# Designing a minibinder for an AfsR/SARP family regulator

The target, an AfsR/SARP family transcriptional regulator from Cellulomonas (possibly a single domain): MRYGVLGPVELVTAEGAEPVRGSRQRALLAVLLAHRGALVPRERLIAALWPEGPPPSAEHTLHSHASRVRALVGPDLRAVPGGYRLDPQDLDADRFDRAVREAARAAQEAAAVLTDALALWRGPAFGAEADLPEVQAEAERDRK

The starting minibinder, 77 residues long: MTEKQLKILEEAEERADVPLLEIIKSFRKVGQKWAENPNISEEEKKEIFKKLMKKFFEGVKKINKIMEEAEEEIKKQ

The predicted pose of the binder on its target:
């Protein structure tokens, strides 16, 4: 499974790149990818999914959305004590940053490597989810 | 390597992160700009990329100078 956040959030499988169609599932993925490899507490995920206030059964509804996302991404998504964690094996933002770092270390072929890295971009990082508070720091790395 | 020498190296690596992160930031801005503006001509892309590569190599120079100065200070220990 490969993930794209250098534009609208997308999942890339053997069958091709697909946008995440459900807005709640897309927001859940965006927050987890912005904090990849780390526990995101349930209360933070609930706040991101329902910024104007959670529904009465917010934790049950969050679990339902997480189950739907897990059906898409498999074991990369883990329920852990206190919340959820996503461990992507391949993320375009990580590939981009790694390509720039490697080019800086070995400058002789930097132009070709950096051209390929620039082609990873499909739009603003995290697309519609760039403004979520839990995503903003990661989405805005290139604005400051 | 002594504890003093290791500290010198670690502080140099932290300082070198600054120009490295500025390089990354510059490339991220252009990547997003190109993706948002699909009608940018190939000629304009080439000019933008030339400016980016100048910034890239100036950043690499700063990184190399920081690390060379740290090596010299380690030799004095």
């Amino acid at each position: 499974m490969r993930y794209g956040v250098l534009g609208p959030v997308e999942l890339v499988t053997a069958e091709g790149a697909e946008p995440v169609r459900g807005s709640r599932q897309r927001a859940l993925l965006a927050v987890l990818l912005a904090h990849r490899g780390a526990l995101v507490p349930r209360e933070r995920l609930i706040a991101a999914l329902w910024p104007e206030g959670p529904p009465p059964s917010a934790e049950h509804t969050l679990h339902s959305h997480a189950s739907r996302v897990r059906a898409l991404v498999g074991p990369d998504l883990r329920a852990v004590p206190g919340g959820y964690r996503l461990d992507p094996q391949d993320l375009d933002a990580d590939r981009f940053d790694r390509a720039v770092r490697e080019a800086a270390r070995a400058a002789q072929e930097a132009a070709a490597v950096l051209t390929d890295a620039l082609a990873l971009w499909r739009g603003p990082a995290f697309g519609a989810e760039a403004d979520l508070p839990e995503v903003q720091a990661e989405a805005e790395r290139d604005r400051k | 390597m002594t504890e003093k020498q290791l500290k010198i190296l670690e502080e140099a690596e932290e300082r070198a992160d600054v120009p490295l992160l500025e390089i990354i930031k510059s490339f991220r801005k252009v990547g997003q700009k190109w993706a948002e503006n699909p009608n940018i001509s190939e000629e304009e892309k080439k000019e933008i990329f030339k400016k980016l590569m100048k910034k890239f190599f100036e950043g690499v120079k700063k990184i190399n100078k920081i690390m060379e100065e740290a090596e010299e200070e380690i030799k004095k220990q």

The site is largely helical. Target F96, V100, A103, A104, A110, A111, L114 and L118 form a nonpolar surface, bordered by D97, R101, a loop from W121 to A125 and a charged stretch from E138 to K144. Two binder helices lie against it.

All structures here are modelled, and every gain, loss or tie is a computed estimate rather than a measurement. Each mutant is compared with the working design, the best so far.

## R28S+F57K

What does R28S+F57K do to the starting design? It comes out far behind in the prediction, with no reliable binding mode. Binder R28, on helix 1, normally rests against target F96, W121 and D142 and forms a salt bridge with D97, while F57, on helix 2, touches A107. Serine lacks arginine's reach and charge, and lysine charges a nonpolar contact, so either could be responsible.

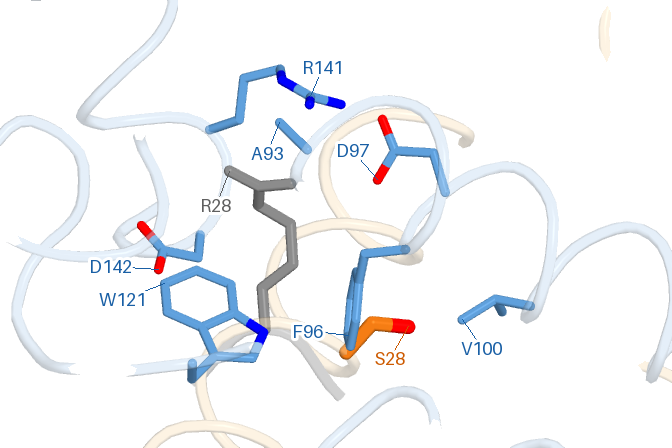
R28S overlaid on the earlier pose near target F96, D97 and W121, with the old side chain gray, the new orange and target residues blue. Dashes in these pictures mark polar contacts in a single prediction; the discussion ignores those that don't recur across predictions.

## I23V+K29E

How does I23V+K29E compare? It is level by the score and is not kept. Binder position 23 only grazes target V100 with either side chain. K29 lies against target D142 and R143, whereas glutamate merely brushes that stretch, suggesting that this lysine contributes little.

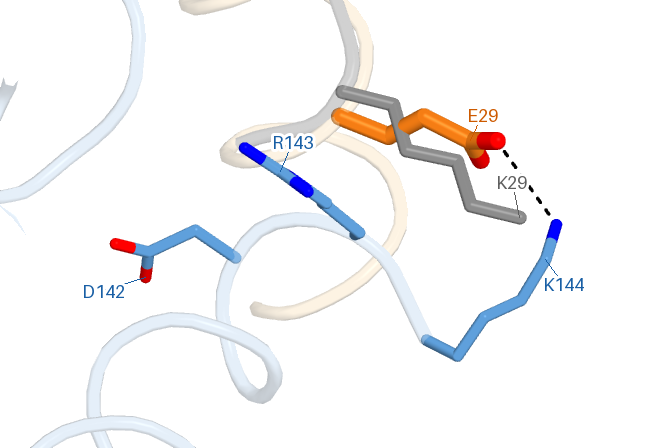
K29E beside target D142, R143 and K144.

## Q32R+M53K

Where does Q32R+M53K land? It is far inferior by the score, and its placement is uncertain. Binder Q32 sits against target W121 and P124, and M53 covers A110, A111 and L114. Burying lysine on that nonpolar patch is a plausible cost, though the changes are not separated.

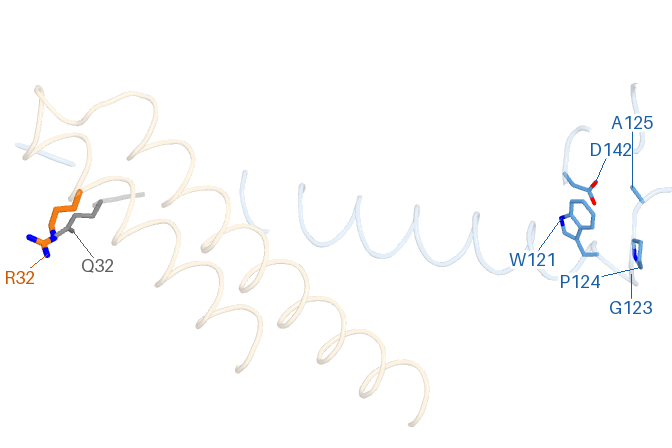
Q32R near target W121, P124 and D142.

## E36K+M53L

What follows from E36K+M53L? The mutant falls far behind in the prediction and has no dependable pose. Binder E36, which touches target P124, reverses its charge, while position 53 stays hydrophobic. Branched leucine may fit the A110, A111 and L114 patch less well than flexible methionine, but either change could be at fault.

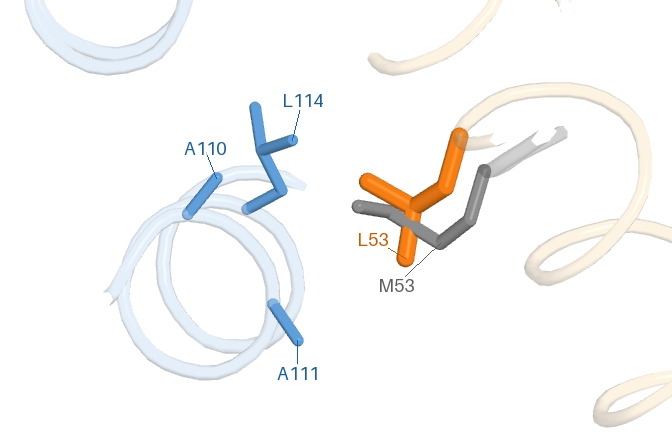
M53L overlaid on the earlier pose, with target A110, A111 and L114.

## E36D+F49L

How does E36D+F49L fare? It is inferior by the score. Binder D36 still reaches target P124. On helix 2, however, F49 packs against target A111 and L118, and the smaller leucine only skims T115 and L118. Looser packing is the likelier cause.

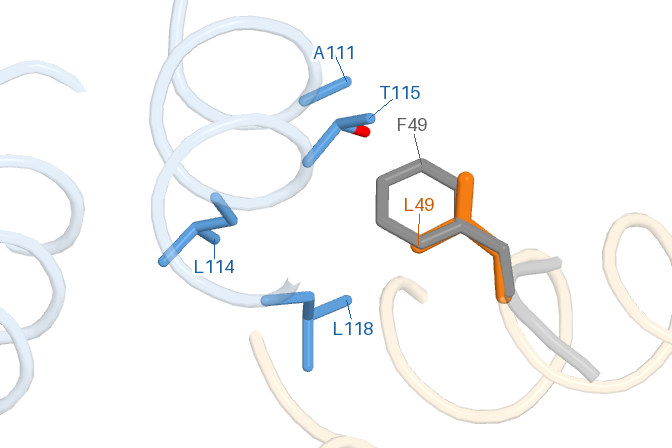
F49L among target A111, L114, T115 and L118.

## K25E+M53I

What is the effect of K25E+M53I? The pair comes out behind in the prediction. Binder K25 contacts target D142 and K144, hydrogen-bonding to the K144 backbone; glutamate trades these for a salt bridge with R141. Isoleucine at binder 53 loses A110 and hardly reaches A111 and L114. The new ion pair apparently cannot offset the losses.

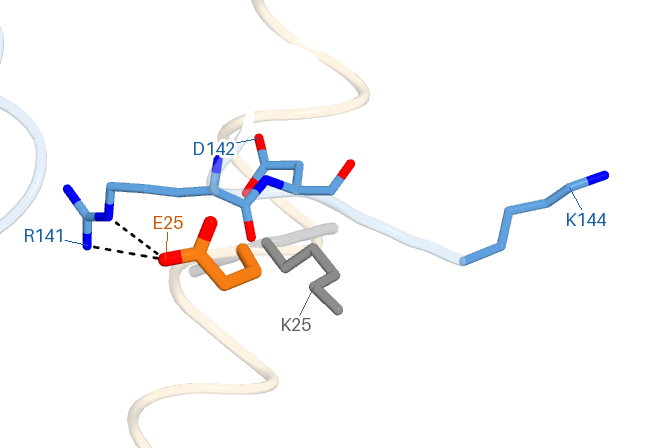
K25E near target R141, D142 and K144.

## M53G

What happens with M53G alone? It is far inferior by the score, with no trustworthy pose, and here the loss belongs to one binder position. Glycine leaves nothing to cover target A110, A111 and L114, and may also destabilize helix 2.

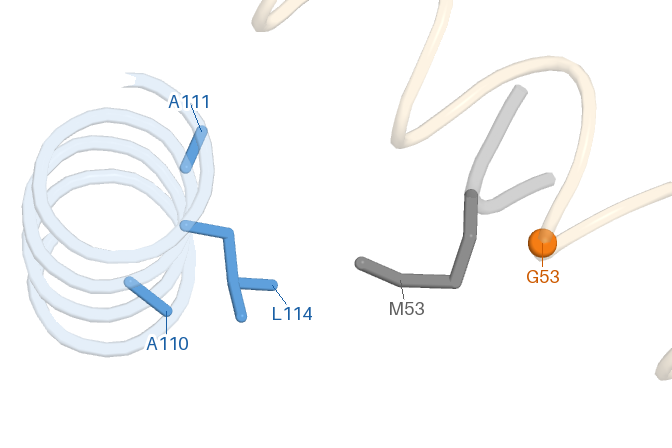
M53G facing target A110, A111 and L114.

## F27M+F57M

How does F27M+F57M rank? It roughly ties in the prediction, so the starting sequence remains the working design. Binder M27 keeps target F96 and L114 and exchanges L118 for V100, while M57 still touches A107. Nonpolar bulk seems sufficient at these positions, even without a ring.

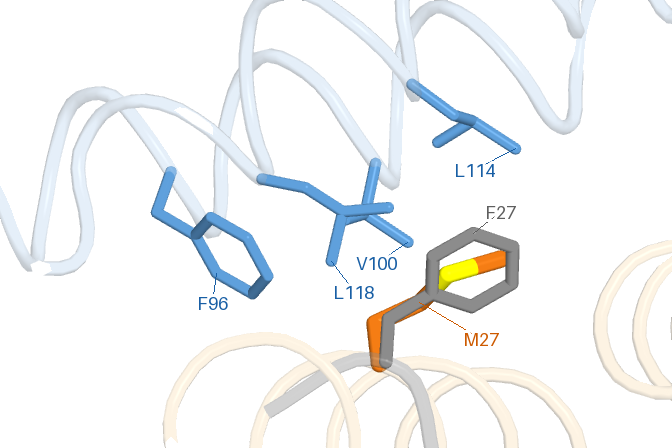
F27M among target F96, V100, L114 and L118.

## Q32V+F56V

What comes of Q32V+F56V? It finishes far behind in the prediction, without a credible docking position. Binder F56 spans target A103, A104, A110 and L114, a surface valine is probably too short to cover. Valine at binder 32 also offers less reach toward W121 and P124, so the blame is unresolved.

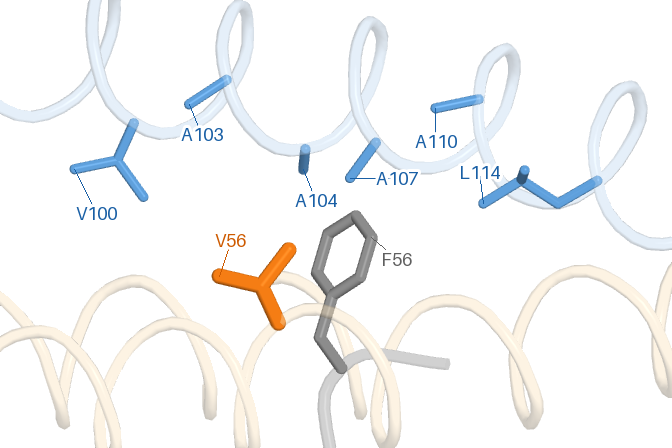
F56V facing target A103, A104, A110 and L114.

## R28Y+F56M

Where does R28Y+F56M stand? By the score it is far inferior, and no pose is convincing. Tyrosine at binder 28 cannot form arginine's salt bridge with target D97, and methionine at 56 removes the broad ring lying over the target's alanines. Either loss might explain the result.

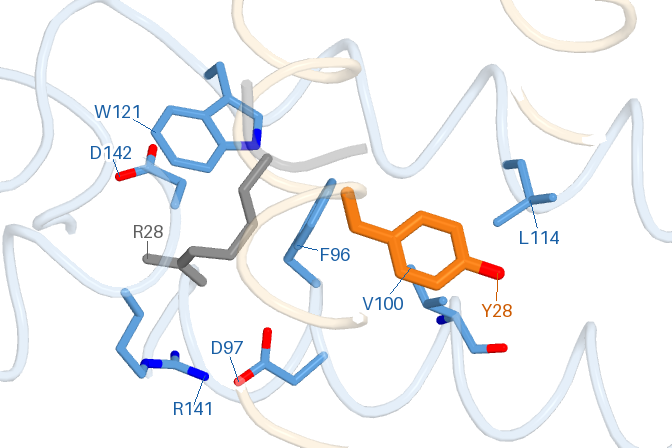
R28Y overlaid on the earlier pose, with target F96, D97, W121 and D142.

## L20M+W34F

What does L20M+W34F bring? It comes out ahead in the prediction and becomes the working design. Binder L20 touches target R101, and the longer methionine also reaches V100 and A104. F34 keeps only a faint trace of tryptophan's contact with L118. Wider coverage at 20 may explain the gain, though neither change is tested alone. Binder F27 also picks up V100, but it does so in tied and inferior mutants too.

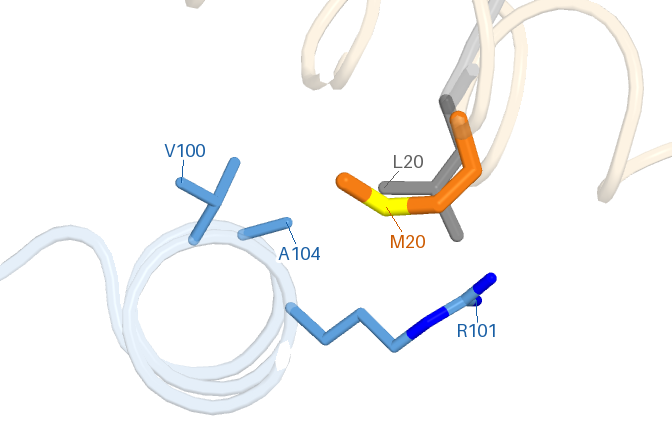
L20M beside target V100, R101 and A104.

## A35Y

How does A35Y perform? It is inferior by the score. Binder Y35 retains alanine's contacts with target W121 and R122, adds G123 and hydrogen-bonds to the W121 backbone. Yet binder V30 loses L118 and E36 loses P124, suggesting that the bulky ring nudges helix 1 out of place.

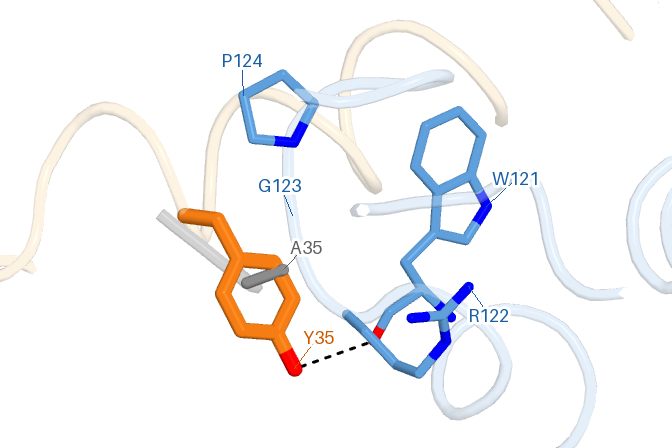
A35Y against target W121, R122, G123 and P124.

## D17E

What difference does D17E make? It is superior by the score and joins L20M+W34F in the working design. Both acids at this helix 1 position form a salt bridge with target R101, and binder F27 actually loses V100, so the contacts do not explain the gain. Glutamate's longer reach or greater helix preference may help.

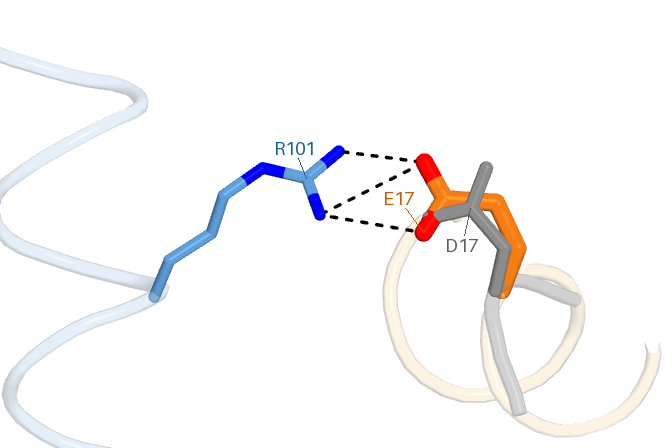
D17E next to target R101.

## V30I+F49W

How does V30I+F49W turn out? The prediction puts it far behind. Binder I30 barely meets target L118, which valine packs against. W49 keeps the ring's current contacts with A111, L114 and L118, but nearby binder M53 loses A110 and A111. The larger side chains may crowd M53 off its patch.

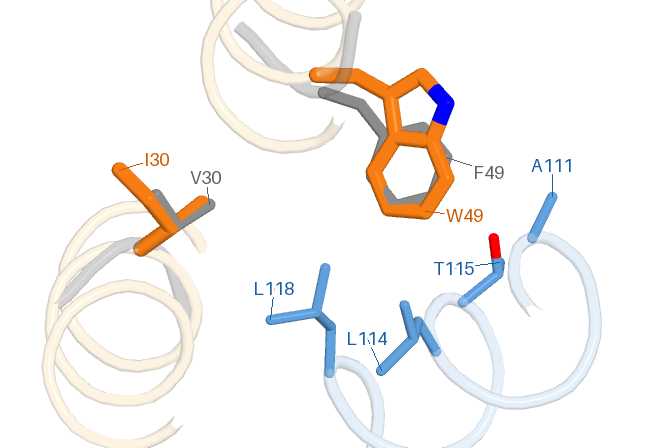
F49W and V30I near target A111, L114, T115 and L118.

## Q32R+K33F

What results from Q32R+K33F? It comes out ahead in the prediction, and both changes enter the working design. Binder R32 keeps target W121 and P124 and adds a salt bridge with D142, despite the like charge of R143 nearby. Binder R28 gains a hydrogen bond to the E138 backbone. Position 33 has no lasting target contact before or after, so R32 is the likelier contributor, although F33 could act indirectly. This also points to M53K as the problem in Q32R+M53K.

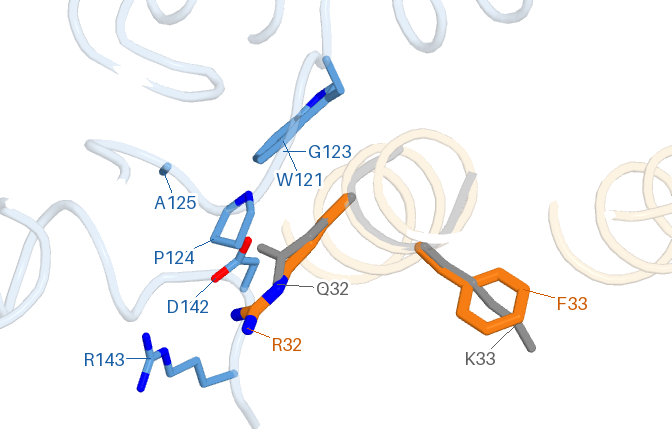
Q32R and K33F, with target W121, P124, D142 and R143.

## V30R+M53L

How does V30R+M53L measure up? It is far inferior by the score. Binder R30 brings a charge toward nonpolar target L118 and scarcely touches it, while L53 keeps A111 but loses A110 and L114. Binder R28 regains a salt bridge with D97 but loses its E138 bond, and K29 loses D142. Thinner hydrophobic packing probably matters most.

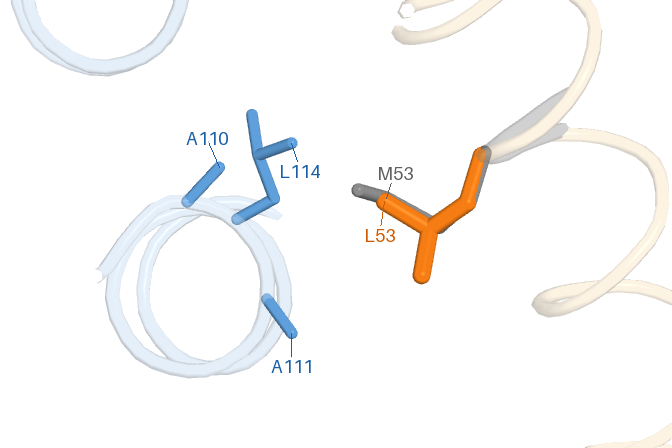
M53L facing target A110, A111 and L114.

## F27H+R28M

What is the outcome of F27H+R28M? It comes out far behind in the prediction, with no well-defined pose, and is dropped. Histidine puts a polar ring where binder F27 meets target F96, V100, L114 and L118. Methionine cannot make R28's side-chain hydrogen bond to the E138 backbone. Either could undo the fit.

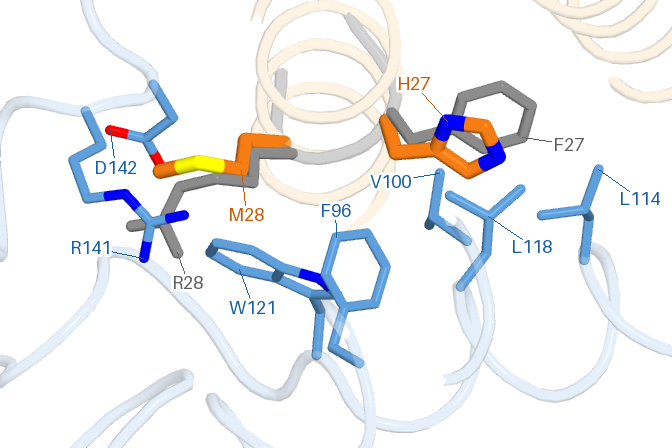
R28M and F27H overlaid on the earlier pose, with target F96, L114, W121 and D142.

## What this target wants from a binder

The best design carries D17E+L20M+Q32R+K33F+W34F. It comes out far ahead of the start in the prediction, with a confidently modelled interface.

Its sequence: MTEKQLKILEEAEERAEVPMLEIIKSFRKVGRFFAENPNISEEEKKEIFKKLMKKFFEGVKKINKIMEEAEEEIKKQ

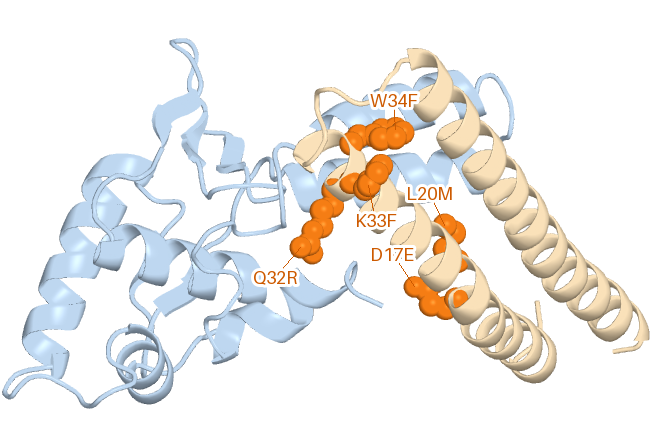
The final complex, with the target pale blue, the binder pale orange and side chains that differ from the start as orange spheres.

The predictions favor a closely fitted hydrophobic center. Binder F49, M53 and F56 cover the target's helical alanines, L114 and L118, while I24, F27 and V30 add packing from helix 1. Methionine at 53 has the firmest support: every mutant replacing it falls behind, including M53G alone. Positions 49 and 56 appear to prefer phenylalanine, on evidence from paired changes, whereas 27 and 57 seem to accept methionine.

Around that center, the predictions favor long side chains: binder E17 paired with target R101, M20 reaching A104, and R32 paired with D142. Arginine at binder 28 looks worth keeping beside target F96 and W121, since every mutant lacking it loses a reliable pose, though each also carries another change.

The patterns to avoid, by these estimates, are charged or polar groups on the nonpolar surface, smaller side chains at binder 49, 53 and 56, and extra bulk at 35 or, probably, 30 and 49. A new contact appears to help only when the surrounding packing survives.